# Fitting a two-helix minibinder to a folate-pathway kinase

A tryptophan sits in a surface loop of 2-amino-4-hydroxy-6-hydroxymethyldihydropteridine diphosphokinase from *Agromyces*, an enzyme of folate synthesis. The site around it takes in a stretch of strand, a short helix and neighboring loops, and our 73-residue minibinder lays two helices across it. Every structure and outcome here is a computer model's assessment, with no laboratory measurement behind it.

Target sequence, possibly a single domain: MALFRPRRNEHGTRAVLALGSSLGDREGTIGQAIADVDMLRETRVEAISPTYETVAITDEGADPDAPAYLNCVISIRTDLSPHALLDAVHTIERGHGRVRDEHWGPRTLDIDIITFGSLEMMDATLTIPHPRAWQRAFVLQPWLDIEPRAVIPGYGRIDELRAVAFDEVTPYVPDRDDS

Starting binder: MTEEEREKEMEEFMELAEELLEEILEFFDEQFEALEENGASEEKFELLERIKKNRLKSHYKLVEKRKEAIKKQ

Backbone model:
């Protein structure tokens, strides 16, 4: 019996996700989360940004005494719908929180959907493009690193958005002197 | 969907949309103040104004799109 399948190249929708972690093994948590995203059905990771470190923001403003966040941006290709992707990333977030007592504090992992192809939508549970992530240098700078010509549907070029974002970000350097 | 359920969904959505609009306007007010404090060029002020115009246009477009979808349920 001869088997022939048409090869499908470059199918699916390109989406951009922002990842952040502030508790425990932050770098390890982000790395595992990216692997989990890559393992989602009908989904693959196409690019991973450098990691940045930012000061934690609390209800009372920036708190340099709180653990700093690590942040990165990834691009993916997926055949999932926007809401199916949202459910999947929420499941990944819960998986990283379930190792701890979940009533005790901030989550170890945040995953936000920033863009989903050229989609512009808003409903009770999901707004795309993300309603706030485009405002922050800790999203825009790593995104520029992997997609310098990116455009947010309805908003414009991310290099122009970055030019008017003044929050500080610092490239993350792992602690090598502790080894 | 019942008429009562549709009306409640519309009210909740319009509250969400109004809250987001307030956040958008406050954000841009803060960014314009930051540009002034940093002595930014006229070109950066014009850029921020264009970004604000596009963001508001996108907001109202999406609000109307969602309102029409709710009415048709």

Residues numbered above 100 belong to the target, and the rest to the binder. At the outset, binder helix 1 reaches Met122, Arg132, Trp134, Gln135 and Phe166. Helix 2 runs past Val164, Glu160 and Tyr155 to Glu120 and the Met122 strand. A script picks the replacements, and each candidate is built on the running best and compared with it.

## Helix 2 and the Tyr155 loop

What happens with Glu23 to Trp in helix 1, plus Lys44 to Tyr and Arg55 to Trp in helix 2?

Prediction: The complex is greatly destabilized. Glu23 forms a salt bridge with Arg132, Lys44 hydrogen-bonds to the Ala163 backbone, and Arg55 lies against Trp134 and Tyr155, hydrogen-bonding to the latter. Rigid rings may fit poorly where these flexible, charged side chains sit, but the candidate has no reliable modelled placement to inspect.

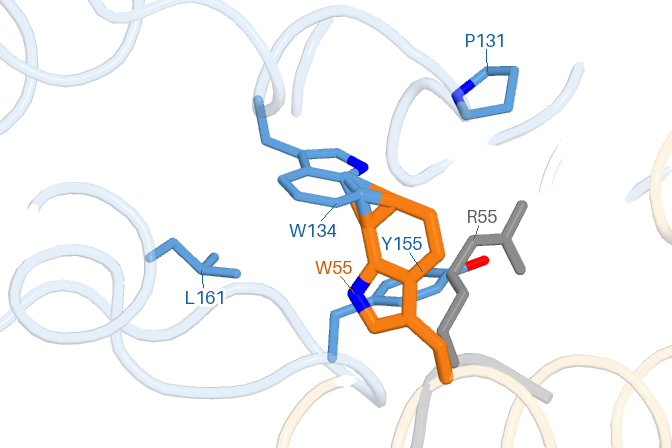
Arg55 to Trp near Trp134 and Tyr155, with the old side chain gray, the new one orange and target residues blue. Only one of the repeated predictions is pictured each time, with dashes for its possible hydrogen bonds; a bond that most other predictions lack is treated as absent in the text.

How does the binder fare with Asn38 to Lys in helix 1 and Asn54 to Thr in helix 2?

Prediction: This pair stabilizes the complex and becomes the running best. Asn38 only grazes Phe166, whereas lysine rests against it, plausibly using its long hydrocarbon stem. Thr54 likewise turns a glancing approach to Gly154 and Tyr155 into contact with the tyrosine. Elsewhere, Leu20 meets Met122 and Ser58 meets Tyr155. Either replacement could be responsible.

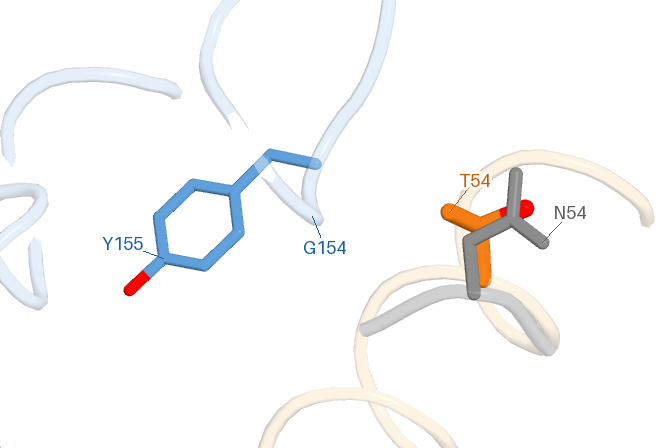
Asn54 to Thr beside the target's Gly154 and Tyr155.

What about Arg55 to His, with Gln73 to Ala at the binder's tail?

Prediction: A large destabilization follows. Histidine still touches Trp134 and Tyr155 but drops arginine's hydrogen bond to the tyrosine, while position 73 stays clear of the target. That points toward position 55, where a short, mostly neutral ring may substitute poorly in this setting.

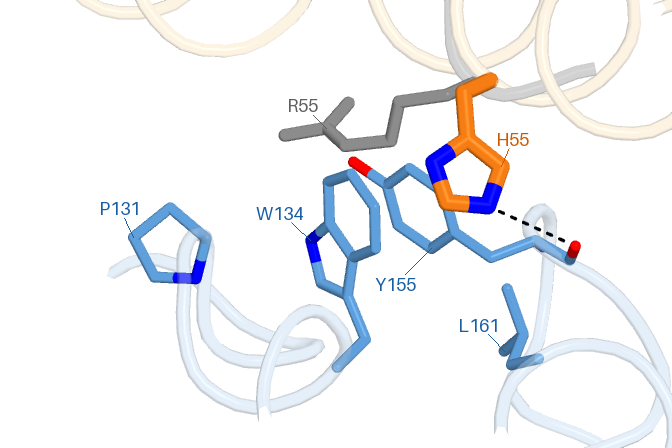
Arg55 to His near the target's Trp134 and Tyr155.

Where do Lys38 to Tyr, Thr54 to Gln and Arg55 to Leu lead?

Prediction: Together they severely destabilize the complex. They alter the residues meeting Phe166, Tyr155 and Trp134 all at once, and leucine cannot hydrogen-bond through its side chain as arginine does. The model finds no convincing arrangement, so the blame cannot be divided.

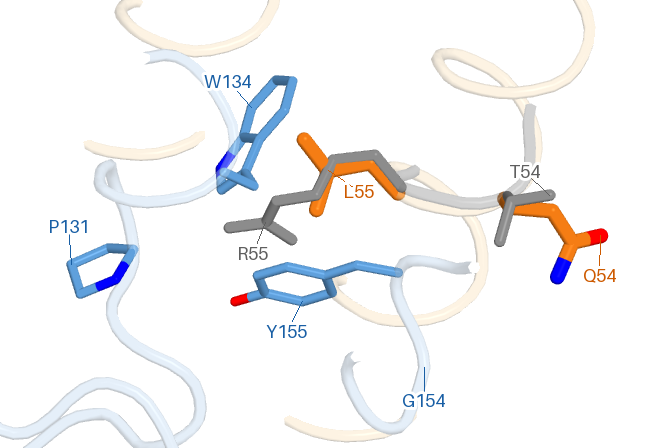
Arg55 to Leu and Thr54 to Gln near Trp134, Gly154 and Tyr155, with the candidate overlaid on the earlier design's pose.

What if Arg55 to His comes with Phe27 to Ala in helix 1 and Lys72 to Asn near the tail?

Prediction: Stability is essentially unchanged, and the running best stays. This time His55 leaves Trp134 and hydrogen-bonds to Tyr155 and the Gly154 backbone. Phe27 lies against Trp134 and Gln135; alanine touches Arg132 and Trp134, and its backbone bonds to Gln135. Position 72 makes no lasting contact. Histidine's effect seems to depend on its surroundings, perhaps because a smaller residue 27 lets the binder settle differently.

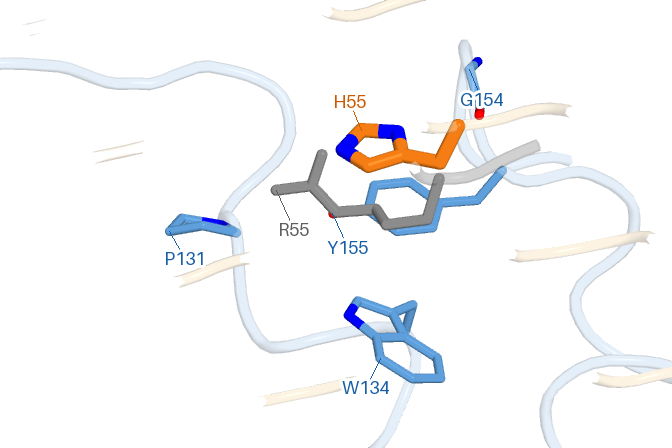
Arg55 to His with the target's Trp134, Gly154 and Tyr155.

## Around Val164 and the Trp134 loop

How do Leu47 to Lys and Lys65 to Leu, both in helix 2, affect things?

Prediction: The swap sharply destabilizes the complex. Leu47 covers Glu160 and Val164, but lysine holds on to neither, despite the chance to pair with the glutamate. Leu65 lacks the amine that bonds to the Glu120 backbone. Lys44 also loses its bond to Ala163, suggesting a wider loosening.

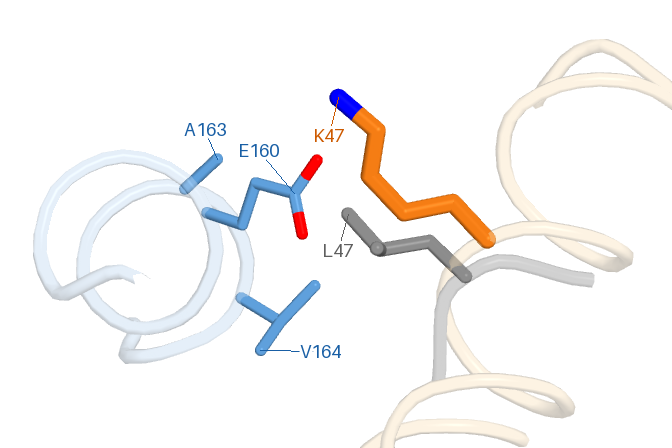
Leu47 to Lys near the target's Glu160, Ala163 and Val164.

What comes of Glu19 to Arg and Phe27 to Ala in helix 1?

Prediction: The complex is stabilized, and both replacements carry forward. Ala27 again trades the ring's contacts with Trp134 and Gln135 for contacts with Arg132 and Trp134 and a backbone hydrogen bond to Gln135. Leu16 reaches Asp123 and Leu20 reaches Thr127, although Thr54 leaves Tyr155 and Arg55 leaves Trp134. Removing bulk probably lets the helix approach the loop. Position 19 has no stable contact either way, but its charge reversal could contribute.

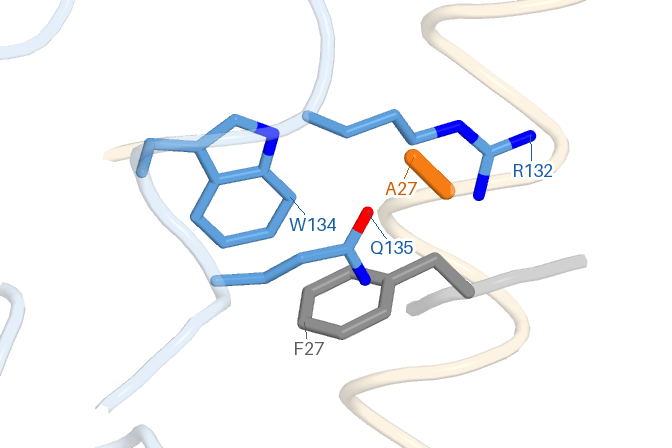
Phe27 to Ala beside the target's Arg132, Trp134 and Gln135.

What is the effect of Gln31 to Met in helix 1 with Arg50 to Pro in helix 2?

Prediction: Stability falls steeply. Gln31 rests on Trp134 while hydrogen-bonding to Gln135 and the Val164 backbone. Methionine touches all of these and Phe166, but gives up the bonds. Position 50 is by now out of steady contact, yet proline tends to disrupt helices, so both replacements are suspects.

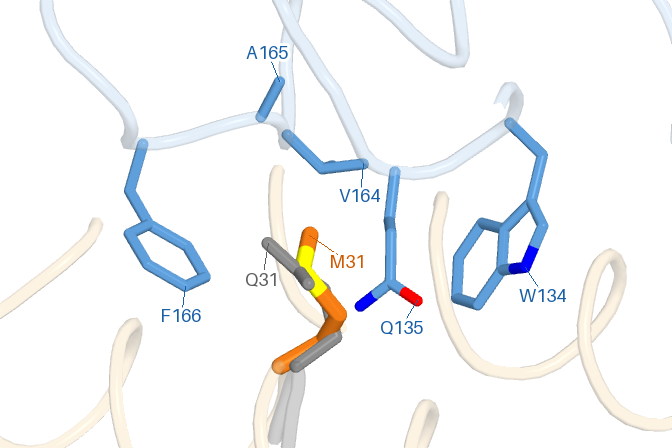
Gln31 to Met among the target's Trp134, Gln135, Val164 and Phe166.

And Gln31 to Phe with Leu35 to Gln, one helical turn apart?

Prediction: These also strongly destabilize the complex. Phe31 spreads over Trp134, Gln135, Val164, Ala165 and Phe166 without glutamine's hydrogen bonds. Leu35 covers Val164 and Phe166, whereas Gln35 merely brushes the valine. Broader nonpolar contact at 31 may be poor compensation for leaving the target's polar groups unpartnered.

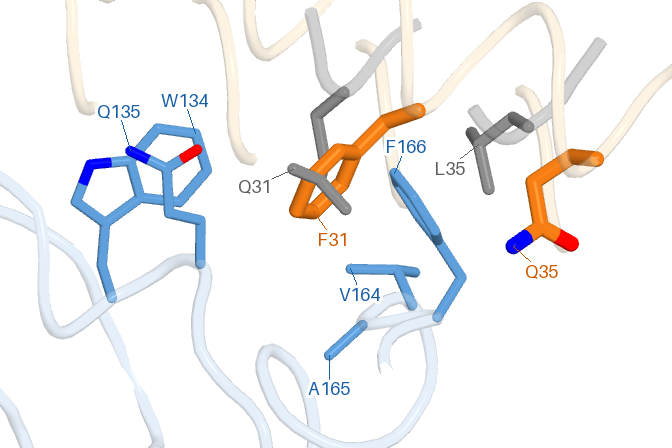
Gln31 to Phe and Leu35 to Gln near the target's Trp134, Gln135, Val164 and Phe166.

## The Met122 strand and the Gly154 loop

How does helix 1 take Leu16 to Ser, Ala17 to Leu and Glu30 to Arg?

Prediction: The result is a much less stable complex. Little Ser16 loses leucine's contact with Asp123, and Leu17 gives up alanine's faint touch on Met122. Arg30 ends a salt bridge with Arg132, putting a positive charge where a negative one complements the target. Glu23 loses its bridge to Arg132 too, so shape and charge may both be involved.

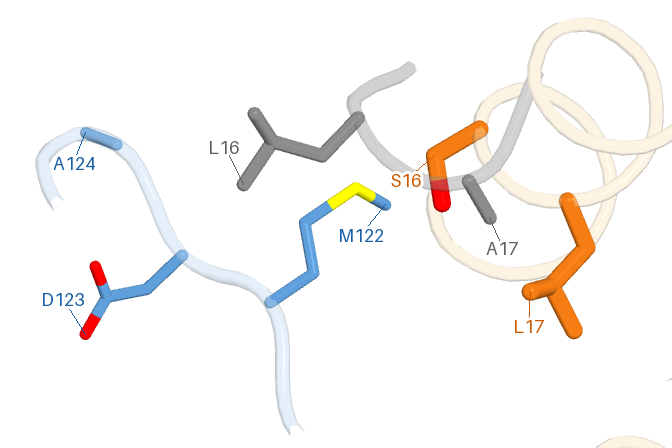
Leu16 to Ser and Ala17 to Leu near the target's Met122, Asp123 and Ala124.

What do Glu11 to Lys and Leu20 to Lys in helix 1 do alongside Arg55 to Lys?

Prediction: They stabilize the complex, giving a new running best. Like leucine, Lys20 lies against Met122, but it turns simple contact with Thr127 into a hydrogen bond, a good use of a greasy stem and polar tip. Lys55 keeps the Tyr155 contact and a backbone-to-backbone bond with Gly154, while shedding arginine's Glu120 salt bridge and Tyr155 hydrogen bond. Position 11 stays off the target, and His59 gains contact with Met122. No single replacement can be credited.

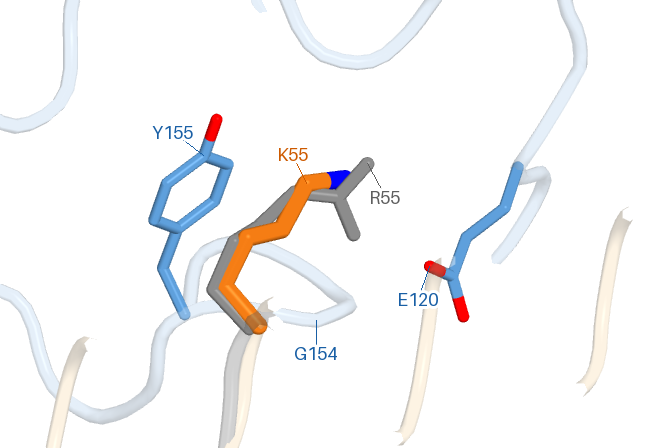
Arg55 to Lys with the target's Glu120, Gly154 and Tyr155.

What follows from Lys55 to Glu and Val63 to Ala in helix 2?

Prediction: The complex is destabilized. Glu55 retains lysine's contacts and even hydrogen-bonds to Tyr155, but brings a negative charge close to Glu120. Repulsion is the likeliest explanation, since valine and alanine at 63 both just skim Met122.

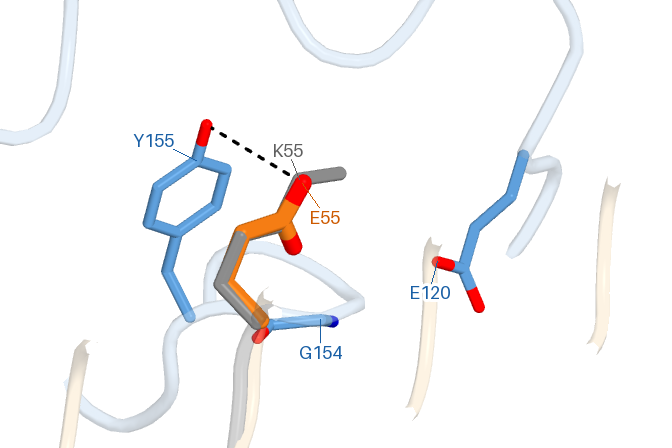
Lys55 to Glu near the target's Glu120, Gly154 and Tyr155.

How about Glu23 to Gln with Lys55 to Ile?

Prediction: This candidate lowers stability as well. Gln23 drops glutamate's slight contact with Arg132. Ile55 touches Trp134 as well as Tyr155, but the backbone bond to Gly154 disappears, and Phe28 leaves Tyr155. A branched, uncharged side chain may seat helix 2 less comfortably here.

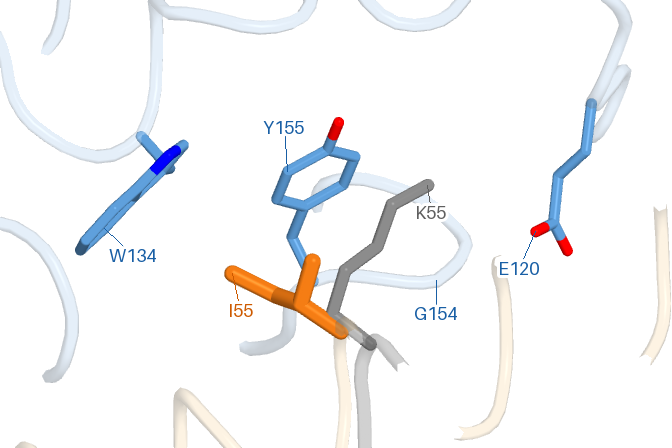
Lys55 to Ile among the target's Glu120, Trp134, Gly154 and Tyr155.

## Along helix 1

What happens with Phe13 to Trp and Leu35 to Gly?

Prediction: Stability holds about level, so neither is kept. Tryptophan rests on Met122 as phenylalanine does. Glycine gives up leucine's cover of Val164 and nearly all contact with Phe166, but Gln31 and Ala40 meet that ring, and Lys38 forms a salt bridge with Glu168. These neighbors may make up the loss.

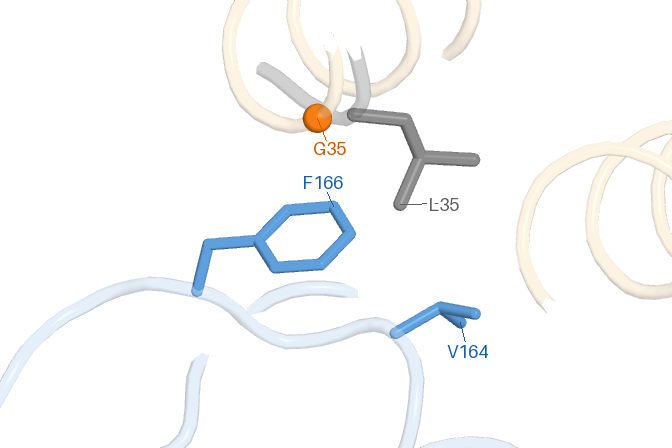
Leu35 to Gly beside the target's Val164 and Phe166.

Where do Glu26 to Leu and Phe28 to Leu leave the design?

Prediction: They neither stabilize nor destabilize the complex appreciably, and the running best stands. Position 26 loses only a marginal contact with Arg132. Leu28 lets go of Tyr155 but stays on Trp134, which Ile51 now touches too. A nonaromatic hydrophobic side chain appears adequate at 28.

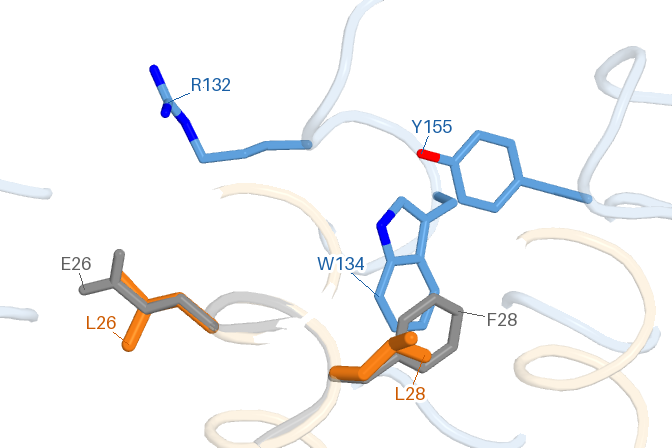
Phe28 to Leu and Glu26 to Leu near the target's Arg132, Trp134 and Tyr155.

What about Ala27 to Leu with Gln31 to His?

Prediction: The complex is about as stable as before, and the pair is set aside. Leu27 keeps the Arg132 contact without the backbone bond to Gln135, and Glu30 loses its salt bridge. Histidine, which can donate and accept hydrogen bonds, reproduces glutamine's bonds to Gln135 and Val164, perhaps preserving the fit.

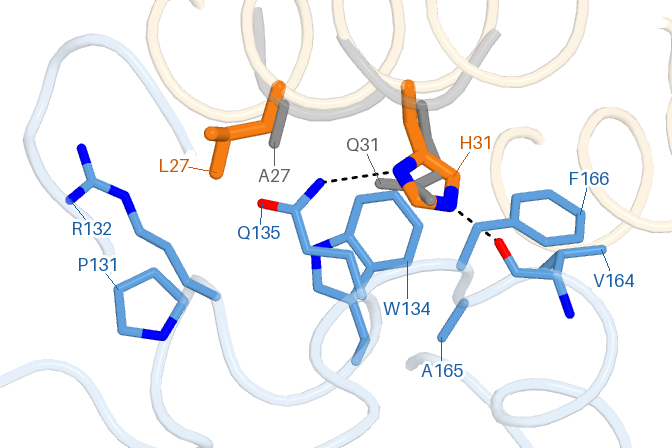
Gln31 to His and Ala27 to Leu near the target's Arg132, Trp134, Gln135 and Val164.

What if Gln31 to His is paired with Lys55 to Leu?

Prediction: This combination heavily destabilizes the complex. His31 still touches Trp134 and Gln135 but makes none of glutamine's hydrogen bonds. Leu55 stays on Tyr155 and loses the Gly154 bond, while Ala27 loses its bond to Gln135. Since histidine is tolerated alongside Leu27, suspicion falls on Leu55 or on the combination.

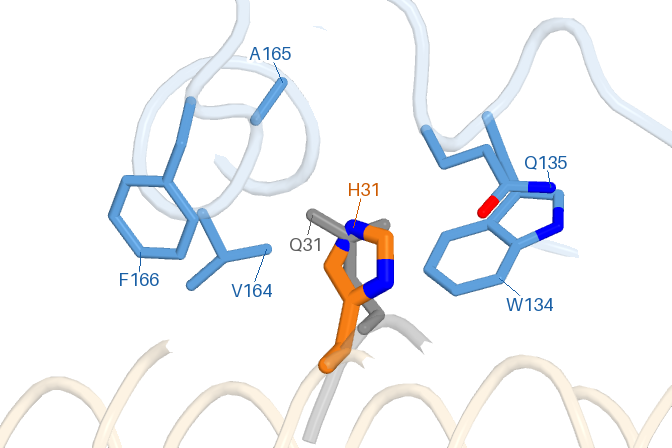
Gln31 to His with the target's Trp134, Gln135, Val164 and Phe166.

## What this target wants

The best design overall carries Glu11 to Lys, Glu19 to Arg, Leu20 to Lys, Phe27 to Ala, Asn38 to Lys, Asn54 to Thr and Arg55 to Lys. It is predicted to form a far more stable complex than the starting binder, with a confidently modelled interface.

Final binder: MTEEEREKEMKEFMELAERKLEEILEAFDEQFEALEEKGASEEKFELLERIKKTKLKSHYKLVEKRKEAIKKQ

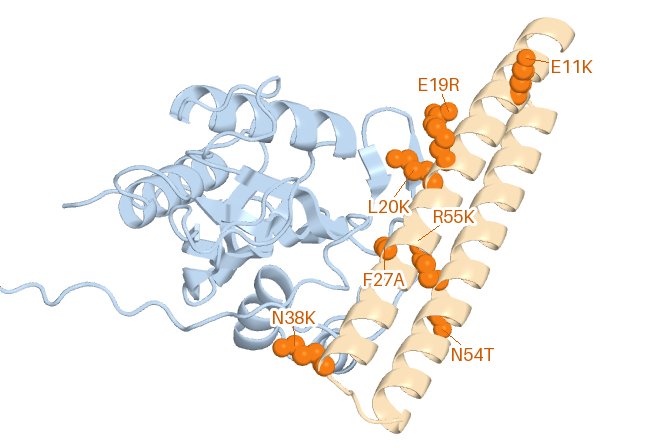
The whole final complex, with the target pale blue, the binder pale orange and side chains that differ from the start as orange spheres.

Because replacements come in groups, the lessons are inferences. The predictions favor a hydrogen-bonding side chain at binder position 31, glutamine or sometimes histidine, to engage Gln135 and the Val164 backbone. At 55 they favor a long, positive side chain, lysine or arginine, beside Gly154 and Tyr155. Alanine suits 27 better than phenylalanine appears to, though leucine is tolerated alongside His31.

Nonpolar residues carry much of the remaining modelled interface: Phe28 and Leu48 on Trp134, Leu47 on Val164, Ile51 on Leu161, and Phe13, Leu16 and Leu62 along the Met122 strand. Lysines at 20 and 38 suit Thr127 and Phe166 respectively, and Glu30 complements Arg132. Positions 13, 26, 28 and 35 show some latitude.

The predictions argue against nonpolar residues at 31 or 55, a negative charge near Glu120, a positive one facing Arg132, lysine at 47 and proline within helix 2. They favor keeping the hydrogen bonds to the target's loops over exchanging them for extra nonpolar contact.